# Recognizing an exposed patch on a NinX family phage protein

An exposed nonpolar patch poses a double problem: a binder must cover its greasy side chains while satisfying the polar groups around them. The target here, a Pseudomonas phage protein of the NinX family, presented tryptophan, methionine, leucine and valine on strands and loops, among charged and amide-bearing neighbours.

Target sequence: MSETVEVNTCDLEGPALNWAVAFAENEQGLNIVKRWRMVALHNALYVPSSDWSQGGPLITKYLIEFAVEHARTICAYLCDENGMNISGCSYGDTHLIAACRAIVTARLGETVNVPAELIK

Starting binder, a helical miniprotein of 80 residues: MSAERAEAYRKLLLEKASTEDVLIIANYFYIKEKGGKTVAEYYGKPEESFTKEELINILIEYGQQYDKELEELMEKAKNN

Predicted complex (target, then binder):
């Protein structure tokens, strides 16, 4: 077990955010490649916060809705099956970043303990 | 990607990455860009039959065509 650092979920980005999503989803085969600061599931890089093919299914799974805020900031929130907002806004510079932060907030809360090698 | 940059990345991967590390990076690009196929699926041969050098060649040749994301990964790795 590597050392962890407590990070506000709203500040998660890059590998730390990708790891937090995998952890929240209880993904199998979760691995950190320290030298490269990469998060992998089994034998492939996991980057839902930057790759639509990985993040899109999560948007569908969590019924995520978006609003474009002032200054082009994206708000994302989870909805229930009746379309009601159940999480409050999470913000990001892209739809995928905002969506991933919303999922992590809903599943893990407003802080997350992230392996220290992913913070830089 | 320039030939000088490609050679620097080959050296970095040879020196600092395991065969599995290179495979993880290469599979990401192949799944993304080659119809959802891993490197092994795309080339029709067992995953364990690839040498590290083969995987590096595959990754670097791919990077010359689609290089921005690979370049970003490699530059971050240099700073570790």
């Amino acid at each position: 077990m590597s050392e962890t650092v407590e990070v506000n979920t709203c500040d998660l980005e890059g590998p730390a955010l990708n790891w937090a999503v995998a952890f929240a989803e209880n993904e199998q085969g979760l691995n950190i490649v320290k030298r490269w600061r990469m998060v992998a599931l089994h034998n492939a890089l996991y980057v839902p916060s930057s790759d639509w093919s990985q993040g899109g299914p999560l948007i569908t799974k969590y019924l995520i809705e978006f609003a474009v805020e002032h200054a082009r900031t994206i708000c994302a929130y989870l909805c229930d099956e009746n379309g009601m907002n159940i999480s409050g806004c999470s913000y990001g510079d892209t739809h995928l970043i905002a969506a991933c932060r919303a999922i992590v907030t809903a599943r893990l809360g407003e802080t997350v303990n992230v392996p220290a090698e992913l913070i830089k | 990607m320039s030939a000088e940059r490609a050679e620097a990345y080959r050296k970095l991967l040879l020196e600092k990455a395991s065969t599995e590390d290179v495979l993880i990076i290469a599979n990401y690009f192949y799944i993304k860009e080659k119809g959802g196929k891993t490197v092994a699926e795309y080339y029709g041969k067992p995953e364990e039959s690839f040498t590290k050098e083969e995987l590096i060649n595959i990754l670097i040749e791919y990077g010359q065509q689609y290089d921005k994301e690979l370049e970003e990964l490699m530059e971050k790795a240099k700073n570790n």

All structures were computer models, and all effects on binding were predicted from them rather than measured.

At the start, binder Leu12, Leu13, Ala17, Asp21, Met74 and Ala77 surrounded target Trp36. Along the binder's second helix, Ile24, Ile25, Asn27 and Tyr28 met the target stretch from Met38 to Val47. Each variant was built on the running best. Residues below belong to the binder unless assigned to the target.

## Y28W

Y28W decreased predicted affinity relative to the starting design. Tyr28 had rested against target Leu45 and Val47, whereas the variant could not be placed reliably. The larger ring may have been hard to accommodate in this sequence.

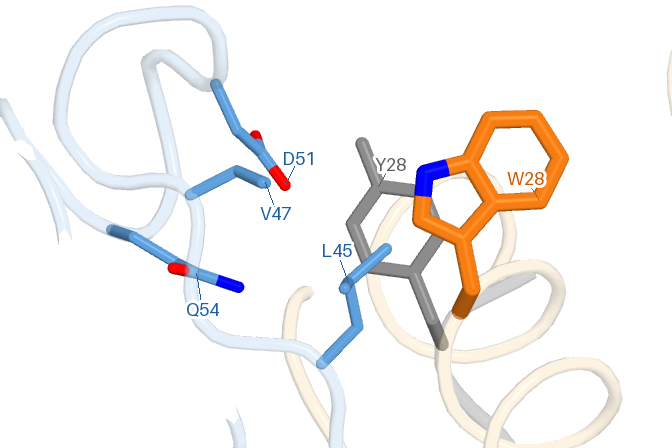
Y28W beside target Leu45, Val47 and Asp51, with the old side chain gray, the new one orange and target residues blue. The close-ups each come from a single predicted structure, whose polar contacts are dashed; the description keeps to bonds found in a majority of the models.

## I25L and N80Q

This pair improved predicted affinity and was carried forward. Leu25 kept isoleucine's contact with target Met38. Terminal Asn80 had hydrogen-bonded to the backbone of target Arg35 and touched target Arg37; Gln80 simply lay against the former. Elsewhere, Asp21 left target Val33, and Ile24 gained a backbone-to-backbone hydrogen bond with target Leu45. The second helix may have seated better, but neither replacement could be credited alone.

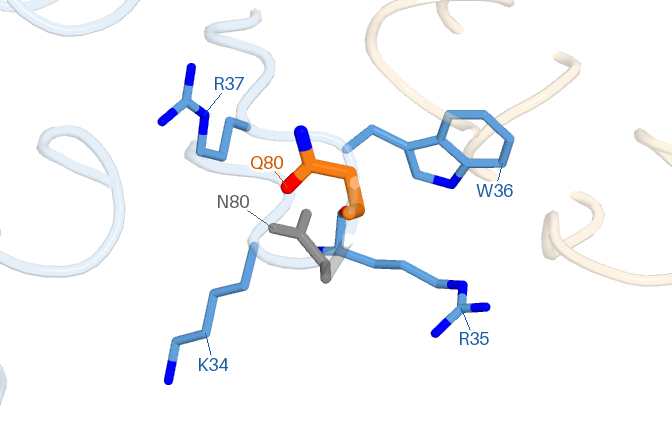
N80Q beside target Arg35, Trp36 and Arg37.

## N27M

With N27M, the binder's modelled hold loosened sharply. Asn27 had touched target Ala44 and hydrogen-bonded to the backbone of target Asn43. Methionine has no amide to make that bond, which may explain why no dependable binding arrangement emerged.

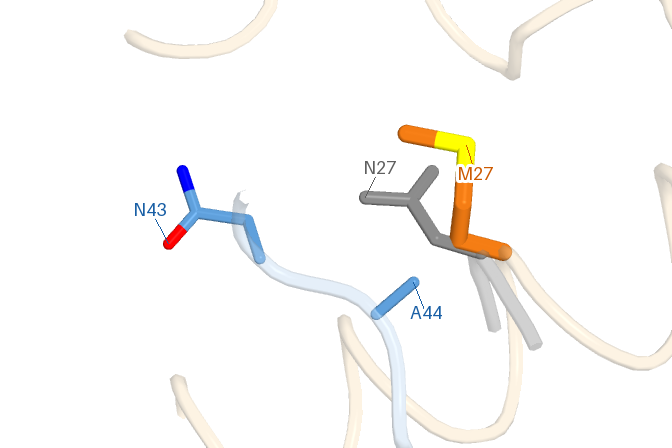
N27M laid onto the earlier pose, near target Asn43 and Ala44.

## K32Y

K32Y greatly reduced predicted binding. Lys32, on the second helix, had formed a salt bridge with target Asp51. The variant's position was uncertain, plausibly because a bulky neutral ring could not replace that charge pair.

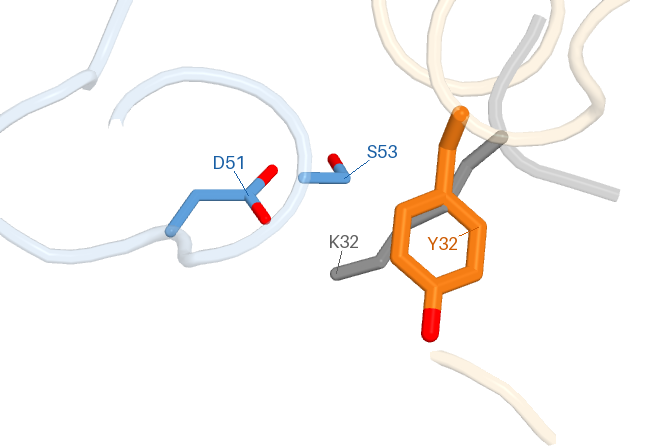
K32Y laid onto the earlier pose, near target Asp51 and Ser53.

## A17R

Under A17R, computed binding was much worse. Ala17 had nestled against target Trp36 from a loop, and with arginine no convincing complex formed. A long cation probably suited neither that close fit nor the neighbouring target Arg35.

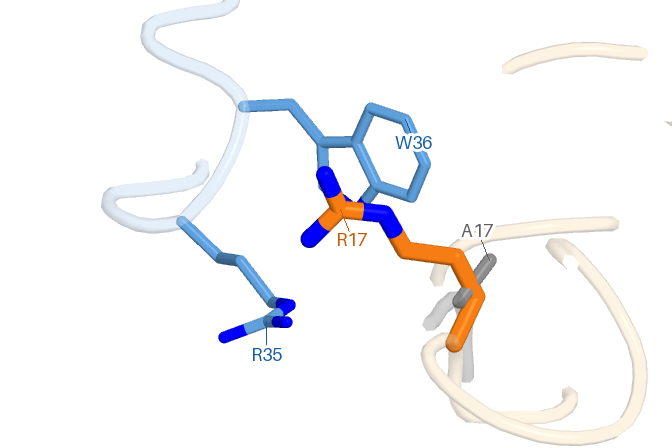
A17R superimposed on the earlier pose, with target Arg35 and Trp36.

## A17N and E47D

This variant was expected to bind far less avidly than the running best, and it found no settled orientation. Asparagine put a larger, polar group where Ala17 had met target Trp36. Aspartate shortened the loop side chain that had hydrogen-bonded to target Asn43. Either could have been responsible.

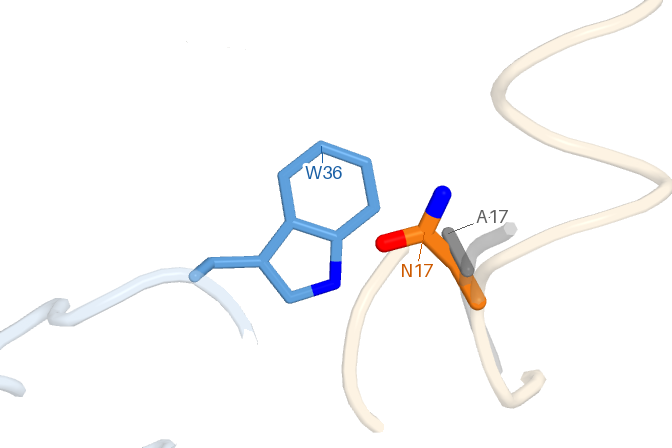
A17N superimposed on the earlier pose, with target Trp36.

## L25M and E47V

Predicted affinity fell steeply with L25M and E47V, leaving no trustworthy interface. Methionine was a more flexible substitute for the leucine against target Met38, while valine could not reproduce Glu47's hydrogen bond to target Asn43. Suspicion again fell on position 47, although it had not been changed alone.

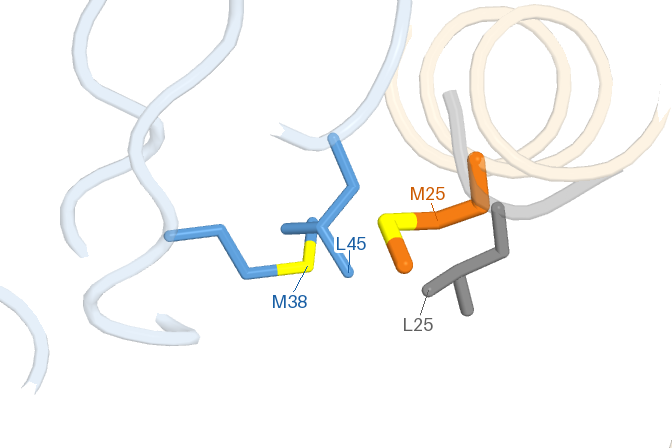
L25M laid onto the earlier pose, near target Met38 and Leu45.

## I24V and N27R

These replacements brought a large predicted decline from the running best. Ile24 had contacted target Ala40, Asn43, Ala44 and Leu45, and valine offered less surface to fill that space. Arginine removed the Asn27 amide that bonded to the target backbone. Both changes may have contributed to the lack of a well-defined complex.

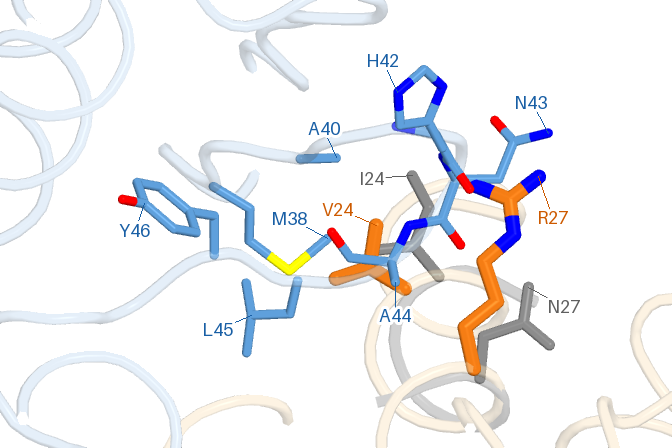
I24V and N27R laid onto the earlier pose, among target Ala40, Asn43, Ala44 and Leu45.

## K32Y and Q80F

With K32Y and Q80F, the computed grip weakened greatly, and the binder's placement became unreliable. Aromatic rings replaced both the lysine paired with target Asp51 and the glutamine against target Arg35. Since K32Y had been very damaging alone, little could be inferred about Phe80.

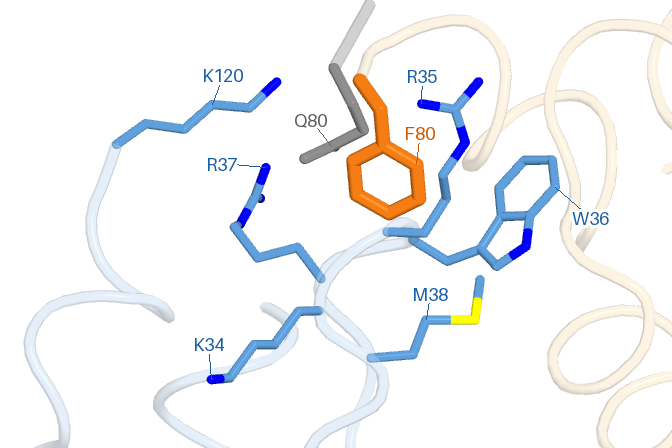
Q80F beside target Arg35, Trp36 and Arg37.

## Y28F

In this binder, Y28F markedly reduced predicted binding. In the running best, Tyr28 lay against target Leu45, Val47 and Asp51 and hydrogen-bonded to that aspartate. Phenylalanine lacked only the hydroxyl yet gave no credible bound structure, suggesting that the polar contact mattered.

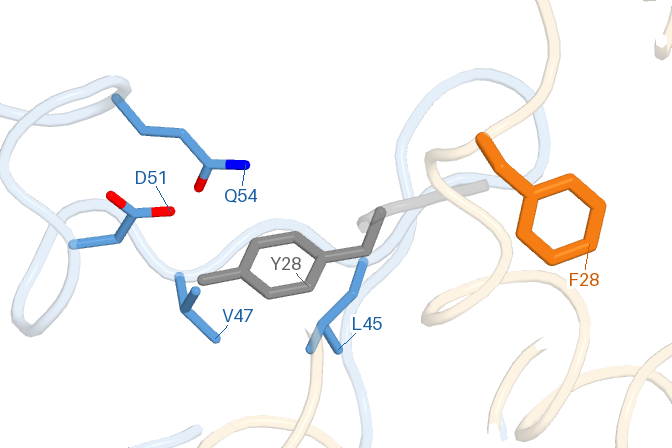
Y28F superimposed on the earlier pose, with target Leu45, Val47 and Asp51.

## K76F

Under K76F, modelled binding was better, and the replacement was kept. Lys76, on the fifth helix, had made no lasting target contact. Phe76 reached target Trp36, probably shielding more of its indole ring from water. Leu25 also met that tryptophan, Glu20 gained a hydrogen bond to target Asn31, and a close approach of like charges between Lys16 and target Arg35 disappeared.

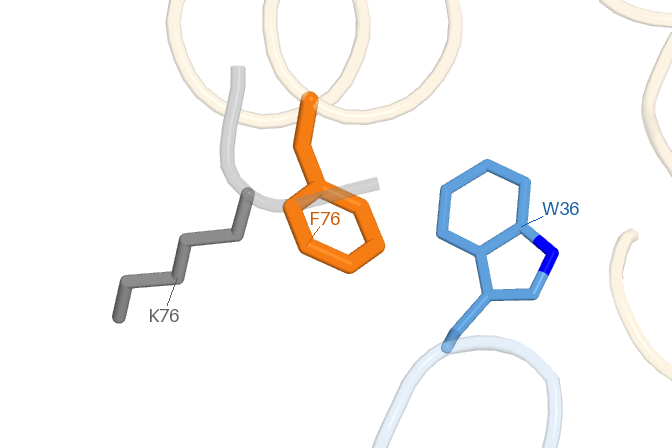
K76F beside target Trp36.

## Y28W

The binder with Y28W was now expected to bind more avidly, and it became the running best. Trp28 preserved the contacts with target Leu45 and Val47 and the hydrogen bond to target Asp51, presumably through its indole NH. Glu69 gained a hydrogen bond to target Ser50, while the newly acquired contacts of Glu20 and Leu25 lapsed. The same replacement had hurt the starting design, so its value apparently depended on the intervening changes.

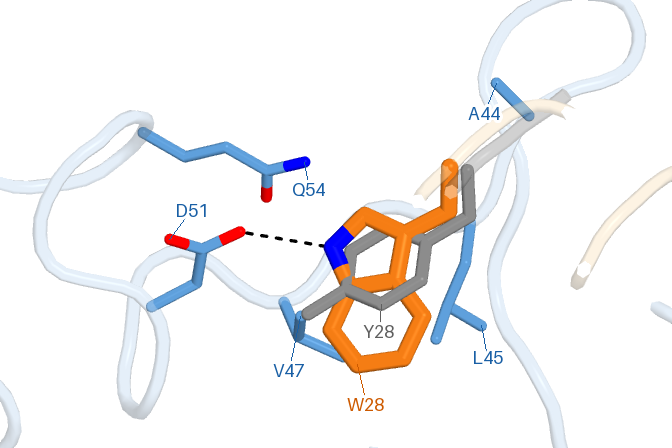
Y28W beside target Ala44, Leu45, Val47 and Asp51.

## I31M and L70F

Together, I31M and L70F increased predicted affinity, and both were retained. Their own contacts did not explain why: position 31 only grazed target Ala44 before and after, and position 70 had no consistent target partner. The benefit may have been indirect, since Asp21 gained a salt bridge with target Arg35 and Leu73 reached target Trp36 and Leu45.

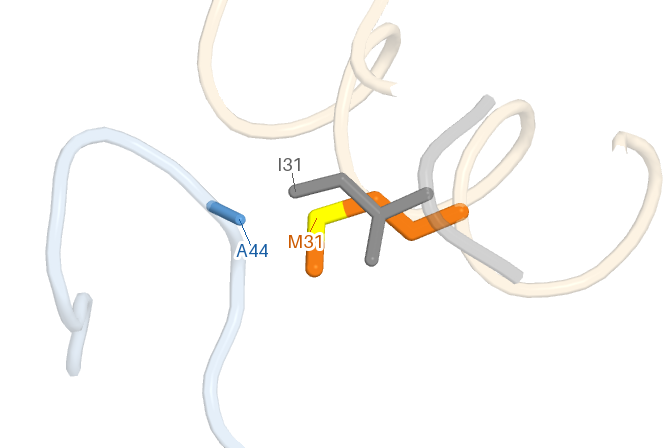
I31M beside target Ala44.

## A40S

A40S produced a steep decline in computed affinity. Neither side chain at this third-helix position engaged the target steadily, but Leu73 lost its contacts with target Trp36 and Leu45. Serine, more polar and less suited to helices, may have disturbed the fold supporting the interface.

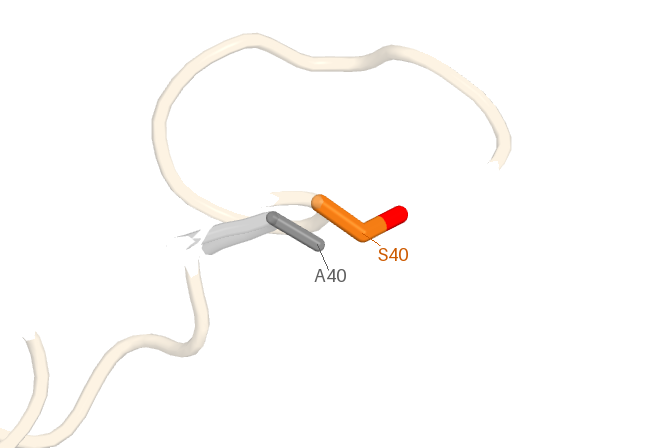
A40S, with no target residue close enough to be drawn.

## T51S and A77L

With T51S and A77L, the predicted hold slackened severely, and no clear binding mode remained. Thr51 had occupied a loop without regular target contact, whereas Ala77 had touched target Trp36. Crowding by leucine seemed the likelier cause, though the pair did not isolate it.

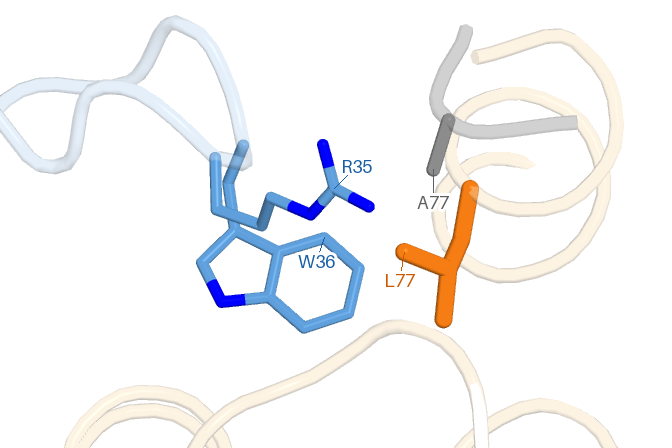
A77L beside target Arg35 and Trp36.

## E61D

E61D left predicted binding about the same and was not adopted. This fourth-helix position kept its negative charge, and neither acid made a persistent target contact.

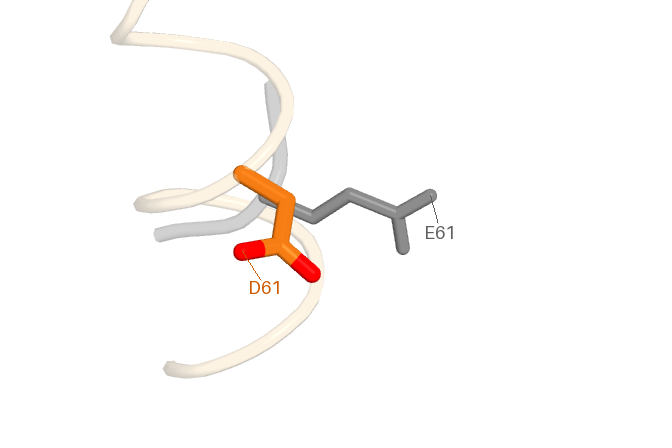
E61D, with no target residue near enough to show.

## L13D and W28N

Under L13D and W28N, modelled binding was far worse, with no reliable fit to the target. Aspartate introduced a charge where Leu13, on the first helix, had covered target Trp36. Asparagine was probably too small to cover target Leu45 and Val47 while reaching target Asp51. The two effects could not be separated.

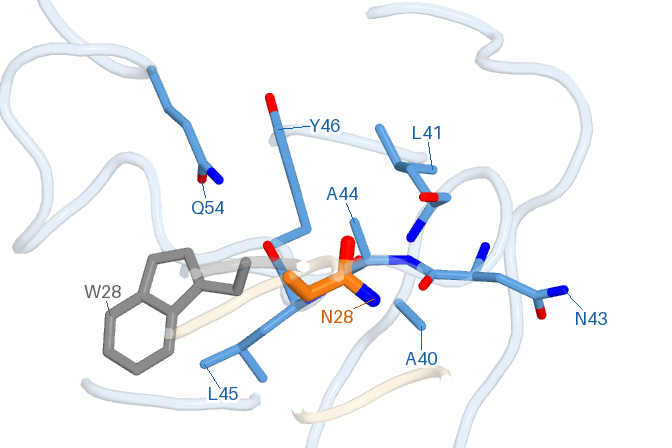
W28N laid onto the earlier pose, near target Ala44, Leu45 and Tyr46.

## Y62R

The binder with Y62R was expected to bind less avidly than the running best. Neither residue maintained contact with the target, so the interface offered no explanation. Tyrosine may have helped support the binder's fourth helix.

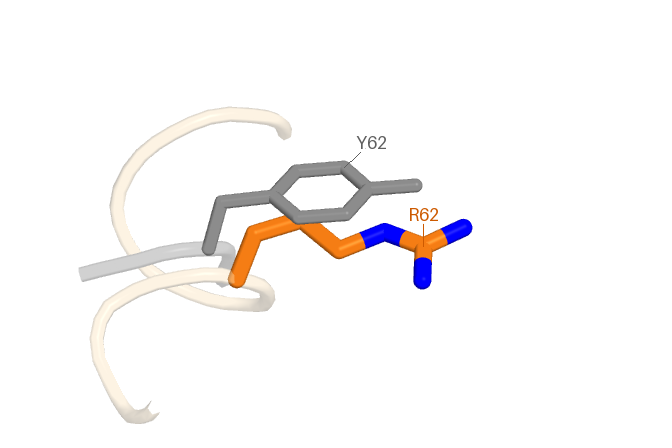
Y62R, with no target residue within drawing range.

## The final design and the preferences of the site

The best design overall carried I25L, Y28W, I31M, L70F, K76F and N80Q. It was predicted to bind far better than the start, through a confidently modelled interface.

Final sequence: MSAERAEAYRKLLLEKASTEDVLILANWFYMKEKGGKTVAEYYGKPEESFTKEELINILIEYGQQYDKEFEELMEFAKNQ

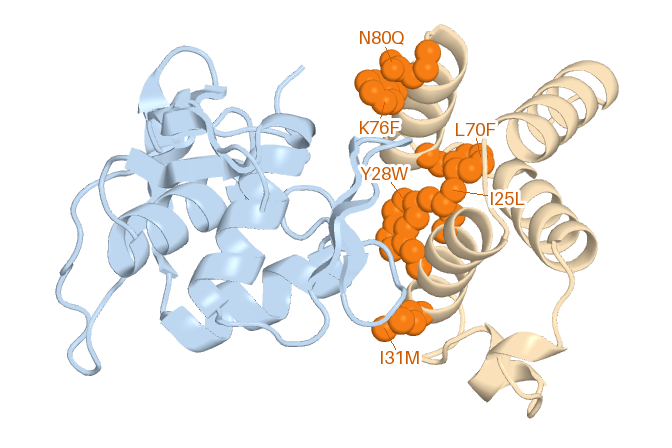
The whole final complex, with the target pale blue, the binder pale orange and side chains that differ from the start as orange spheres.

The predictions favored a largely nonpolar enclosure for target Trp36: Leu13, Leu73, Met74 and aromatic Phe76, with small alanines at 17 and 77. At its edge, acidic Asp21 hydrogen-bonded to that tryptophan and paired with target Arg35.

Along the second helix, they favored aliphatic residues at 24 and 25 over target Met38 and its neighbours, and a short amide at 27 for the backbone of target Asn43. Position 28 called for an aromatic ring able to donate a hydrogen bond to target Asp51, with tryptophan preferred only in the later background. Glu47 and Glu69 supplied hydrogen bonds to target Asn43 and Ser50, respectively.

The predictions disfavored bulk or charge at 17, removal of the hydrogen-bonding groups at 27 and 28, and tyrosine in place of Lys32, although that lysine's salt bridge was not among the final contacts. Paired replacements also cautioned, less conclusively, against charging position 13, enlarging 77 or shortening 47. Even away from the target, the models preferred alanine to serine at 40 and tyrosine to arginine at 62.